Researcher: A tyrosine flanked by glycines stands out in a loop at this site. The target is a DUF1877 domain-containing protein from Actinomycetes: MGMTWDGWALTGAEASAVRADPESIWERLNADRTSPSAVDLDKAWHGIHWLLTGDPWTTEGPLASVIFGGEELDGNFGYGPPRLLDPSGVAAIAAALADVDPTTLRARFDPAAMASAEVYPDIWDDADSFAGYLAPNFVAVKEFYRAAAERGQWVLQLLH

The starting binder is a nanobody: QVQLQESGGGLVQAGGSLRLSCAASGSTSGIIAMGWYRQAPGKQRELVAVIFGELTNYADSVKGRFTISRDNAKNTVYLQMDSLRPEDTAVYYCNAGDSENPDDEYWGQGTQVTVSS

How do they meet?

Modeller: Every structure and binding outcome here is computed, not measured. Numbering is sequential along each chain. The binder's CDR2 lies against that tyrosine, target Tyr79, with binder Phe52 also contacting target Met3, Trp45, Trp57 and Tyr120. CDR3 meets the target's N-terminus and its loop around Asp122. Each mutant is compared with the reference, the best design so far.

Researcher: Is arginine in place of Gly53, with glutamine in place of Glu54, an upgrade for the binder?

Modeller: No, it's a large predicted downgrade. In the reference, Glu54 rests on target Trp57 and Gly53 grazes it. The mutant has no reliable pose, so neither CDR2 substitution can be singled out.

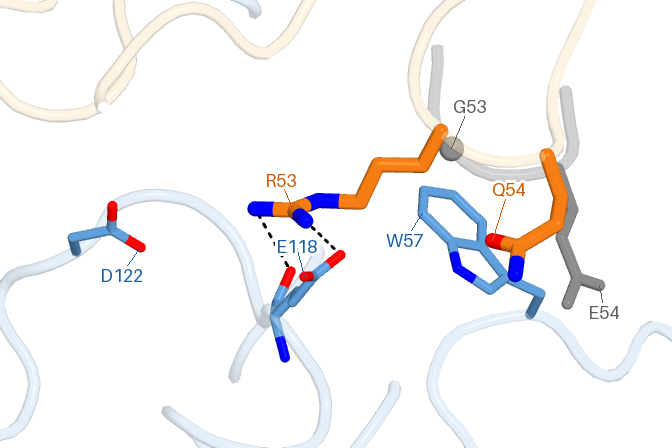
Arginine in place of Gly53 and glutamine in place of Glu54, with old side chains gray, new ones orange, and target Trp57, Glu118 and Asp122 blue. Here and below, any dashes link polar atoms that lie close in one sampled model; the text follows the consensus of the predictions, so the two can differ.

Researcher: Weaker or stronger: arginine in place of Gly53, phenylalanine in place of Leu55 and tyrosine in place of Asn57?

Modeller: Much weaker, as predicted, with no dependable pose. The reference's Leu55 contacts target Trp57 and Phe68, and its Asn57 hydrogen-bonds to the backbone of target Gly78. Three larger side chains may overcrowd CDR2.

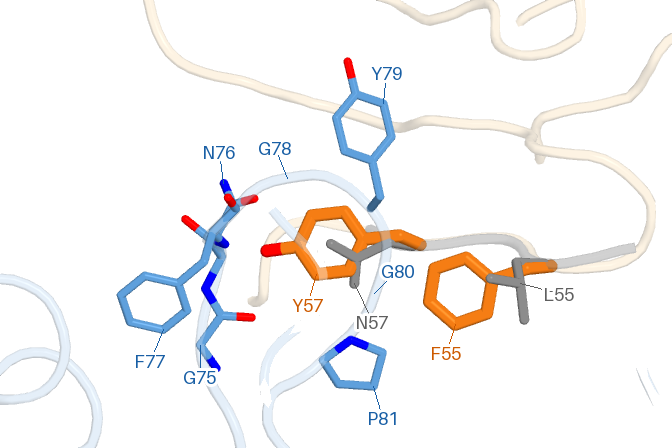
Tyrosine in place of Asn57 and phenylalanine in place of Leu55, overlaid on the reference pose beside target Gly75 through Pro81.

Researcher: Can I order phenylalanine in place of Leu55, glycine in place of Ser99 and leucine in place of Pro102 without losing binding?

Modeller: No, predicted binding drops sharply, and the pose is uncertain. In the reference CDR3, Ser99 hydrogen-bonds to target Asp122, and Pro102 nestles against target Tyr120 and Pro121. Adding glycine and removing proline could loosen that loop, though Phe55 may contribute.

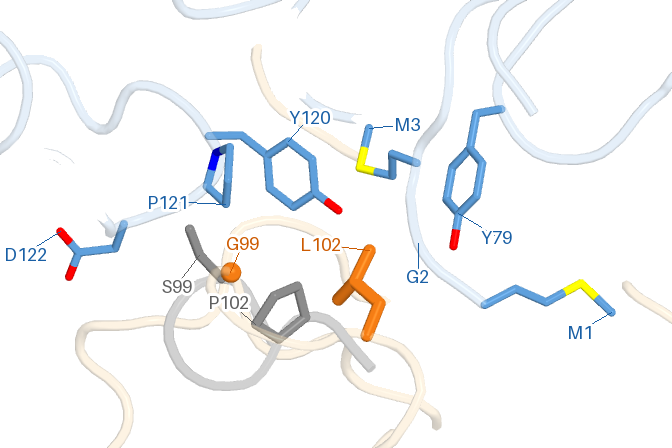
Leucine in place of Pro102 and glycine in place of Ser99, near target Gly2, Tyr120, Pro121 and Asp122.

Researcher: Which describes tyrosine in place of Ile32, glycine in place of Ala96 and arginine in place of Ser99: a stronger binder or a weaker one?

Modeller: A weaker one, by prediction. Tyr32 in CDR1 keeps contact with target Tyr120 and adds Met3, while position 96 has no steady contact either way. Arg99 loses serine's hydrogen bonds to target Asp122, a plausible cost.

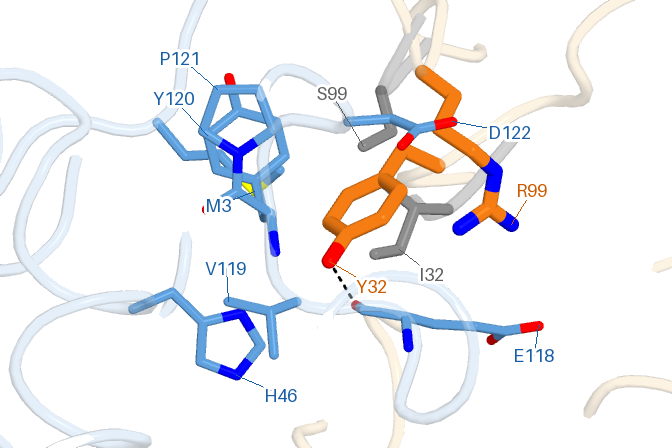
Tyrosine in place of Ile32 and arginine in place of Ser99, near target Met3, Tyr120 and Asp122.

Researcher: Would threonine in place of Val50, alanine in place of Asn57 and arginine in place of Glu100 be preferred?

Modeller: Yes, it is predicted to bind better and becomes the reference. Thr50 in CDR2 gains a hydrogen bond to target Gly78's backbone as Ala57 gives one up. Arg100 keeps contact with target Asp122 without glutamate's like charge. Their separate contributions are unresolved.

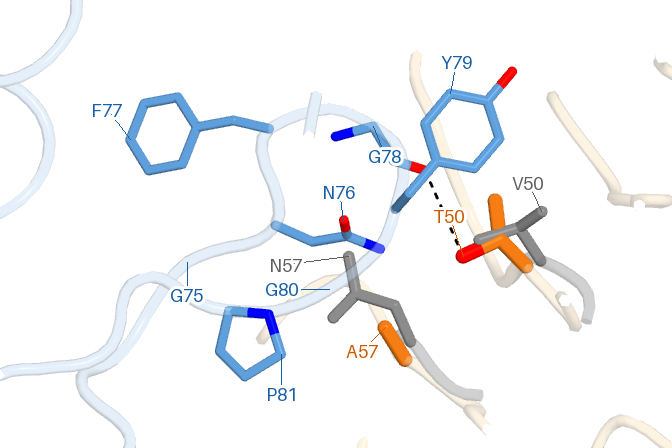
Alanine in place of Asn57 and threonine in place of Val50, beside target Gly78, Tyr79 and Gly80.

Researcher: Give me a call on leucine in place of Gly97: keep, cut or indifferent?

Modeller: Indifferent; predicted binding is flat, so the reference stays. This CDR3 position goes from no steady contact to touching target Gly2, Met3 and Tyr120. However, binder Phe52 loses target Tyr79 and binder Glu105 eases off target Met1, perhaps cancelling the gain.

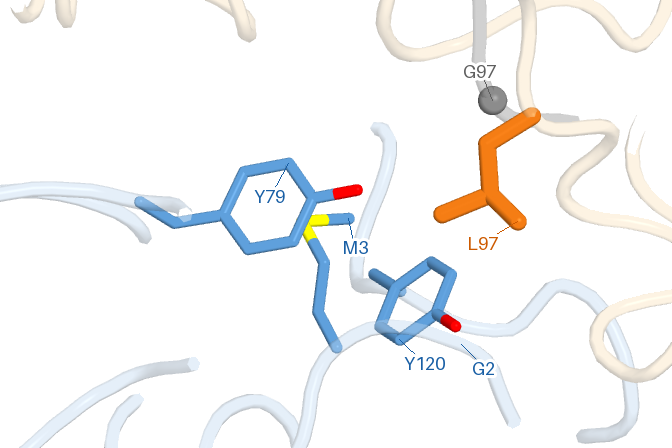
Leucine in place of Gly97, near target Gly2, Met3, Tyr79 and Tyr120.

Researcher: Is alanine in place of Ile32, with asparagine in place of Ala57, an upgrade?

Modeller: Yes, a predicted upgrade, and both carry forward. Ala32 still touches target Tyr120. Asn57 recovers its bond to target Gly78, and it, Ala33 and Thr50 all gain contact with target Tyr79. Either substitution could be behind the closer fit.

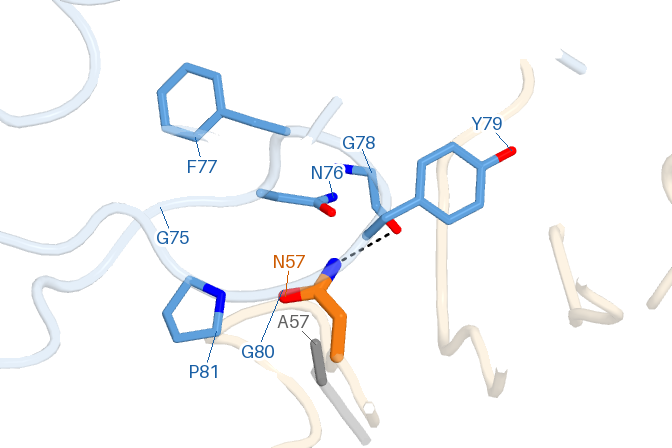
Asparagine in place of Ala57, beside target Gly78, Tyr79 and Gly80.

Researcher: Weaker or stronger: tyrosine in place of Thr50, lysine in place of Glu54 and tryptophan in place of Tyr58?

Modeller: Far weaker in the model. Tyr50 touches target Tyr79 but lacks threonine's bond to Gly78, and binder Ala33 loses target Met3 and Tyr79. Lys54 still meets target Trp57, while Trp58 only brushes target Asn76. Bulk at position 50 may pry the surfaces apart.

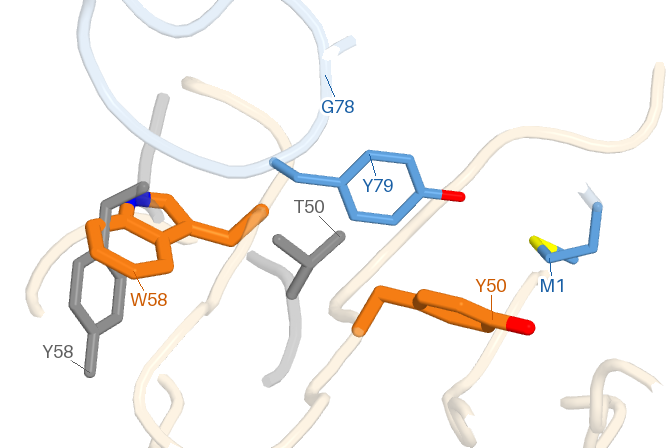
Tyrosine in place of Thr50 and tryptophan in place of Tyr58, with target Met1, Gly78 and Tyr79.

Researcher: Can I safely order leucine in place of Thr50?

Modeller: No, binding is expected to drop. Leucine retains contact with target Tyr79 but has no hydroxyl for Gly78, and the binder's framework Leu47 loses target Asn76 and Gly78. This suggests a small polar side chain suits position 50.

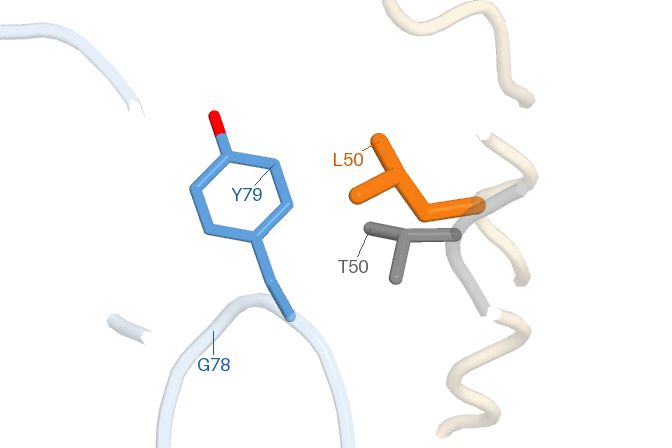
Leucine in place of Thr50, beside target Gly78 and Tyr79.

Researcher: Does leucine in place of Asn95, with tyrosine in place of Glu105, make a stronger binder or a weaker one?

Modeller: A weaker one, as computed. In CDR3, Leu95 newly contacts target Met1, which position 105 only skims before and after. Binder Ala33 and Leu47 lose contacts along the target's Tyr79 loop, possibly outweighing that gain.

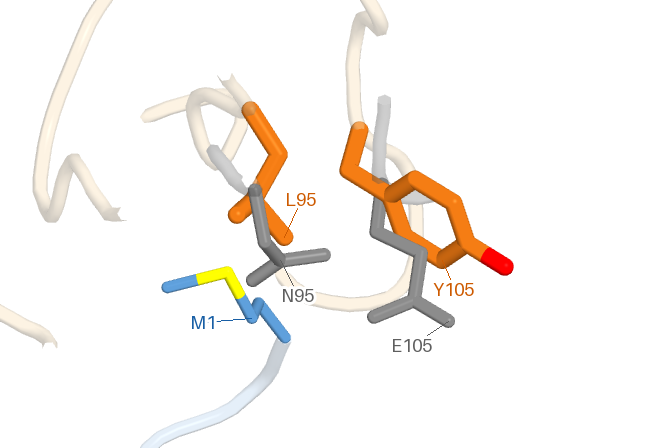
Tyrosine in place of Glu105 and leucine in place of Asn95, near target Met1.

Researcher: Would isoleucine in place of Asn57 be preferred?

Modeller: No, the reference is predicted to bind far better, and the mutant cannot be placed confidently. Isoleucine cannot make asparagine's side-chain bond to target Gly78. Alanine also lacks it yet appears in an improved mutant, so branched bulk probably matters too.

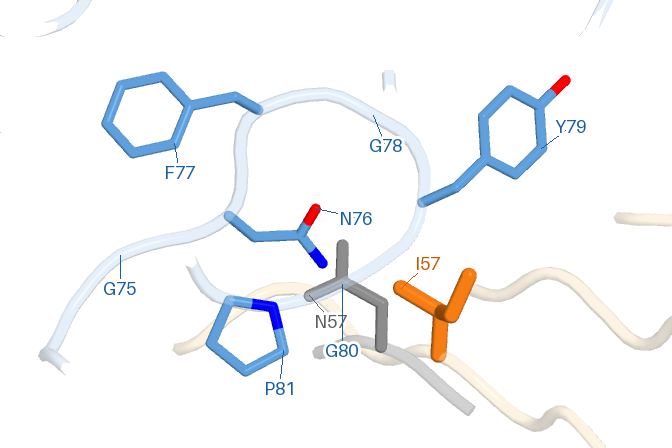
Isoleucine in place of Asn57, with target Gly78, Tyr79 and Gly80.

Researcher: Keep, cut or indifferent: isoleucine in place of Thr56?

Modeller: Keep; predicted binding improves, making this the reference. The CDR2 threonine hardly reaches target Gly80, and isoleucine has no steady target contact, so contacts don't explain the gain.

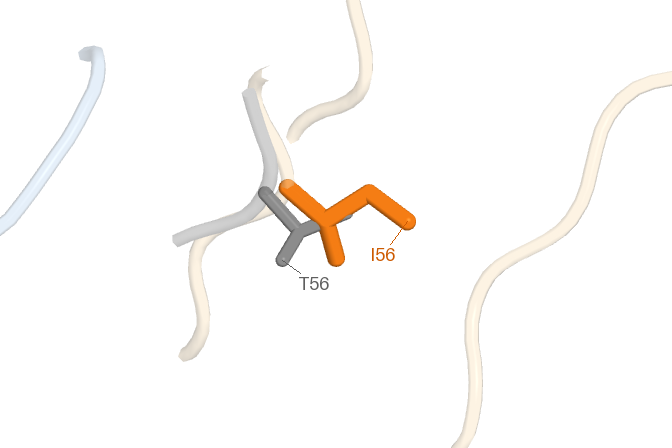
Isoleucine in place of Thr56, with no target residue close enough to draw.

Researcher: Are threonine in place of Ala33, isoleucine in place of Phe52 and glutamine in place of Asn57 an upgrade together?

Modeller: No, a steep predicted downgrade, with no trustworthy pose. The reference's Ala33 fits against target Met3 and Tyr79, Phe52 sits among the target's aromatic rings, and Asn57 bonds to target Asn76. Losing the ring or enlarging either other residue could spoil that fit.

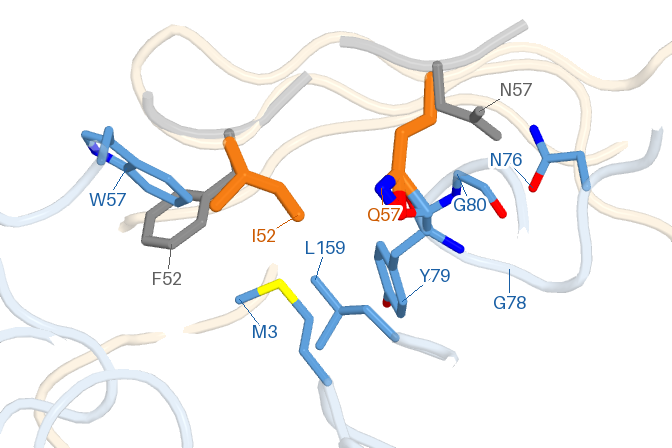
Glutamine in place of Asn57 and isoleucine in place of Phe52, with target Met3, Trp57, Asn76 and Tyr79.

Researcher: Weaker or stronger: leucine in place of Gly97, on the present reference?

Modeller: Stronger, by prediction, and it carries forward. Where glycine has no steady contact, leucine meets target Gly2, Met3 and now Tyr79, with no losses elsewhere. Its earlier flat result suggests the benefit depends on the substitutions adopted since.

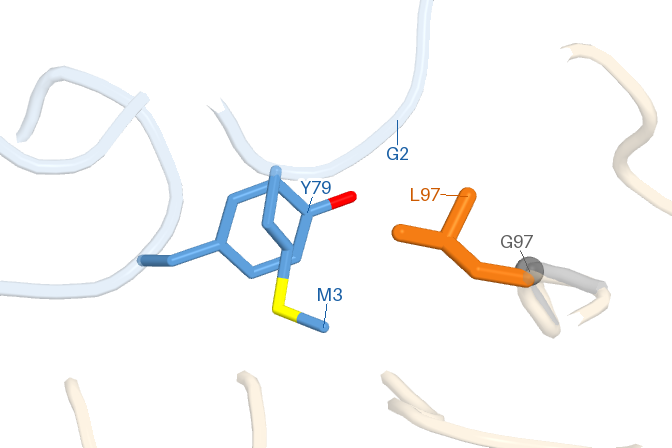
Leucine in place of Gly97, beside target Gly2, Met3 and Tyr79.

Researcher: Can I order valine in place of Ala32, valine in place of Thr50 and glutamate in place of Arg100 without worry?

Modeller: No, modelled binding falls a long way. Val32 still touches target Tyr120, but Val50 loses the bond to target Gly78. Glu100 forfeits arginine's salt bridge to target Asp125 and bond to Asp122's backbone, and puts like charges together. These losses probably add up.

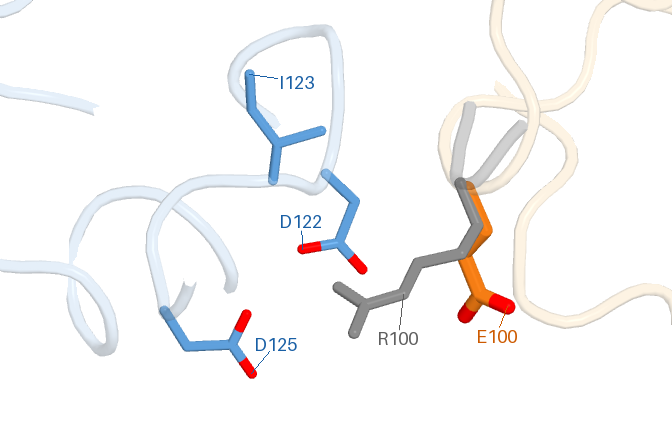
Glutamate in place of Arg100, near target Asp122, Ile123 and Asp125.

Researcher: Which describes phenylalanine in place of Asn57: a stronger binder or a weaker one?

Modeller: A much weaker one, in the prediction. The ring lies on target Tyr79, Gly80 and Pro81 but sacrifices hydrogen bonds to Asn76 and Gly78, while binder Ala33 loses target Tyr79. Bulk again seems poorly suited here.

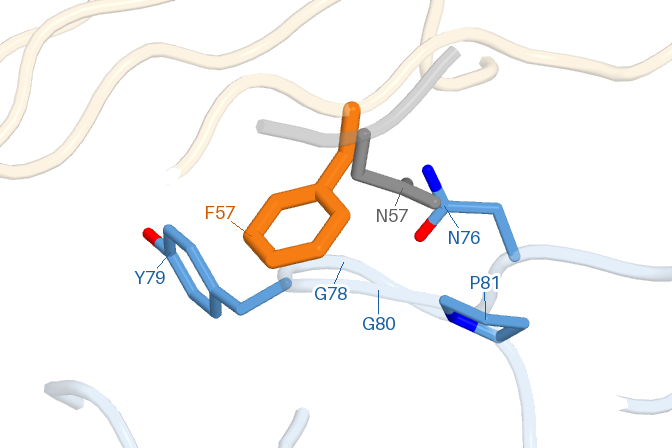
Phenylalanine in place of Asn57, beside target Asn76, Gly78, Tyr79, Gly80 and Pro81.

Researcher: Which design is best overall?

Modeller: The one carrying Ala32, Thr50, Ile56, Leu97 and Arg100, predicted to bind far better than the start, with a confident interface: QVQLQESGGGLVQAGGSLRLSCAASGSTSGIAAMGWYRQAPGKQRELVATIFGELINYADSVKGRFTISRDNAKNTVYLQMDSLRPEDTAVYYCNALDSRNPDDEYWGQGTQVTVSS

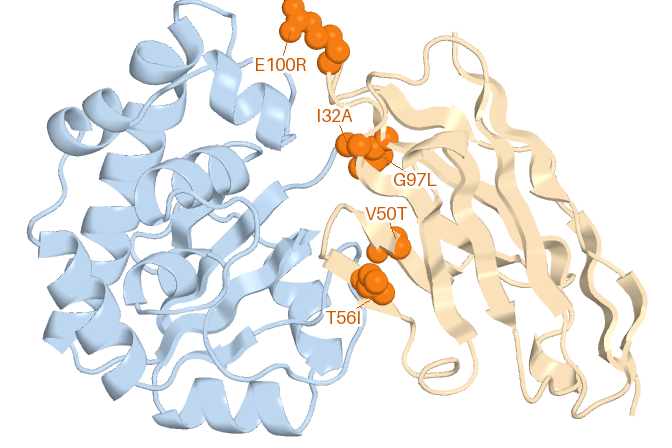
The final complex, with the target pale blue, the binder pale orange and side chains that differ from the start as orange spheres.

Researcher: What does this target want from a binder?

Modeller: The predictions favor compact hydrogen-bonding side chains, binder Thr50 and Asn57, against the backbone of the target's Tyr79 loop. They favor Leu97 against target Met3 and Tyr79, in a binder that already has Ala32, Asn57 and the unexplained Ile56. Arginine at binder position 100 appears to suit target Asp122 and Asp125, though it never changes alone.

The favored binder also retains small Ala33, aromatic Phe52, hydrophobic Leu55, hydrogen-bonding Ser99 and rigid Pro102, each altered only in combinations. The predictions argue against bulky residues at binder positions 50 and 57 and, more tentatively, arginine at 53 or a negative charge at 100.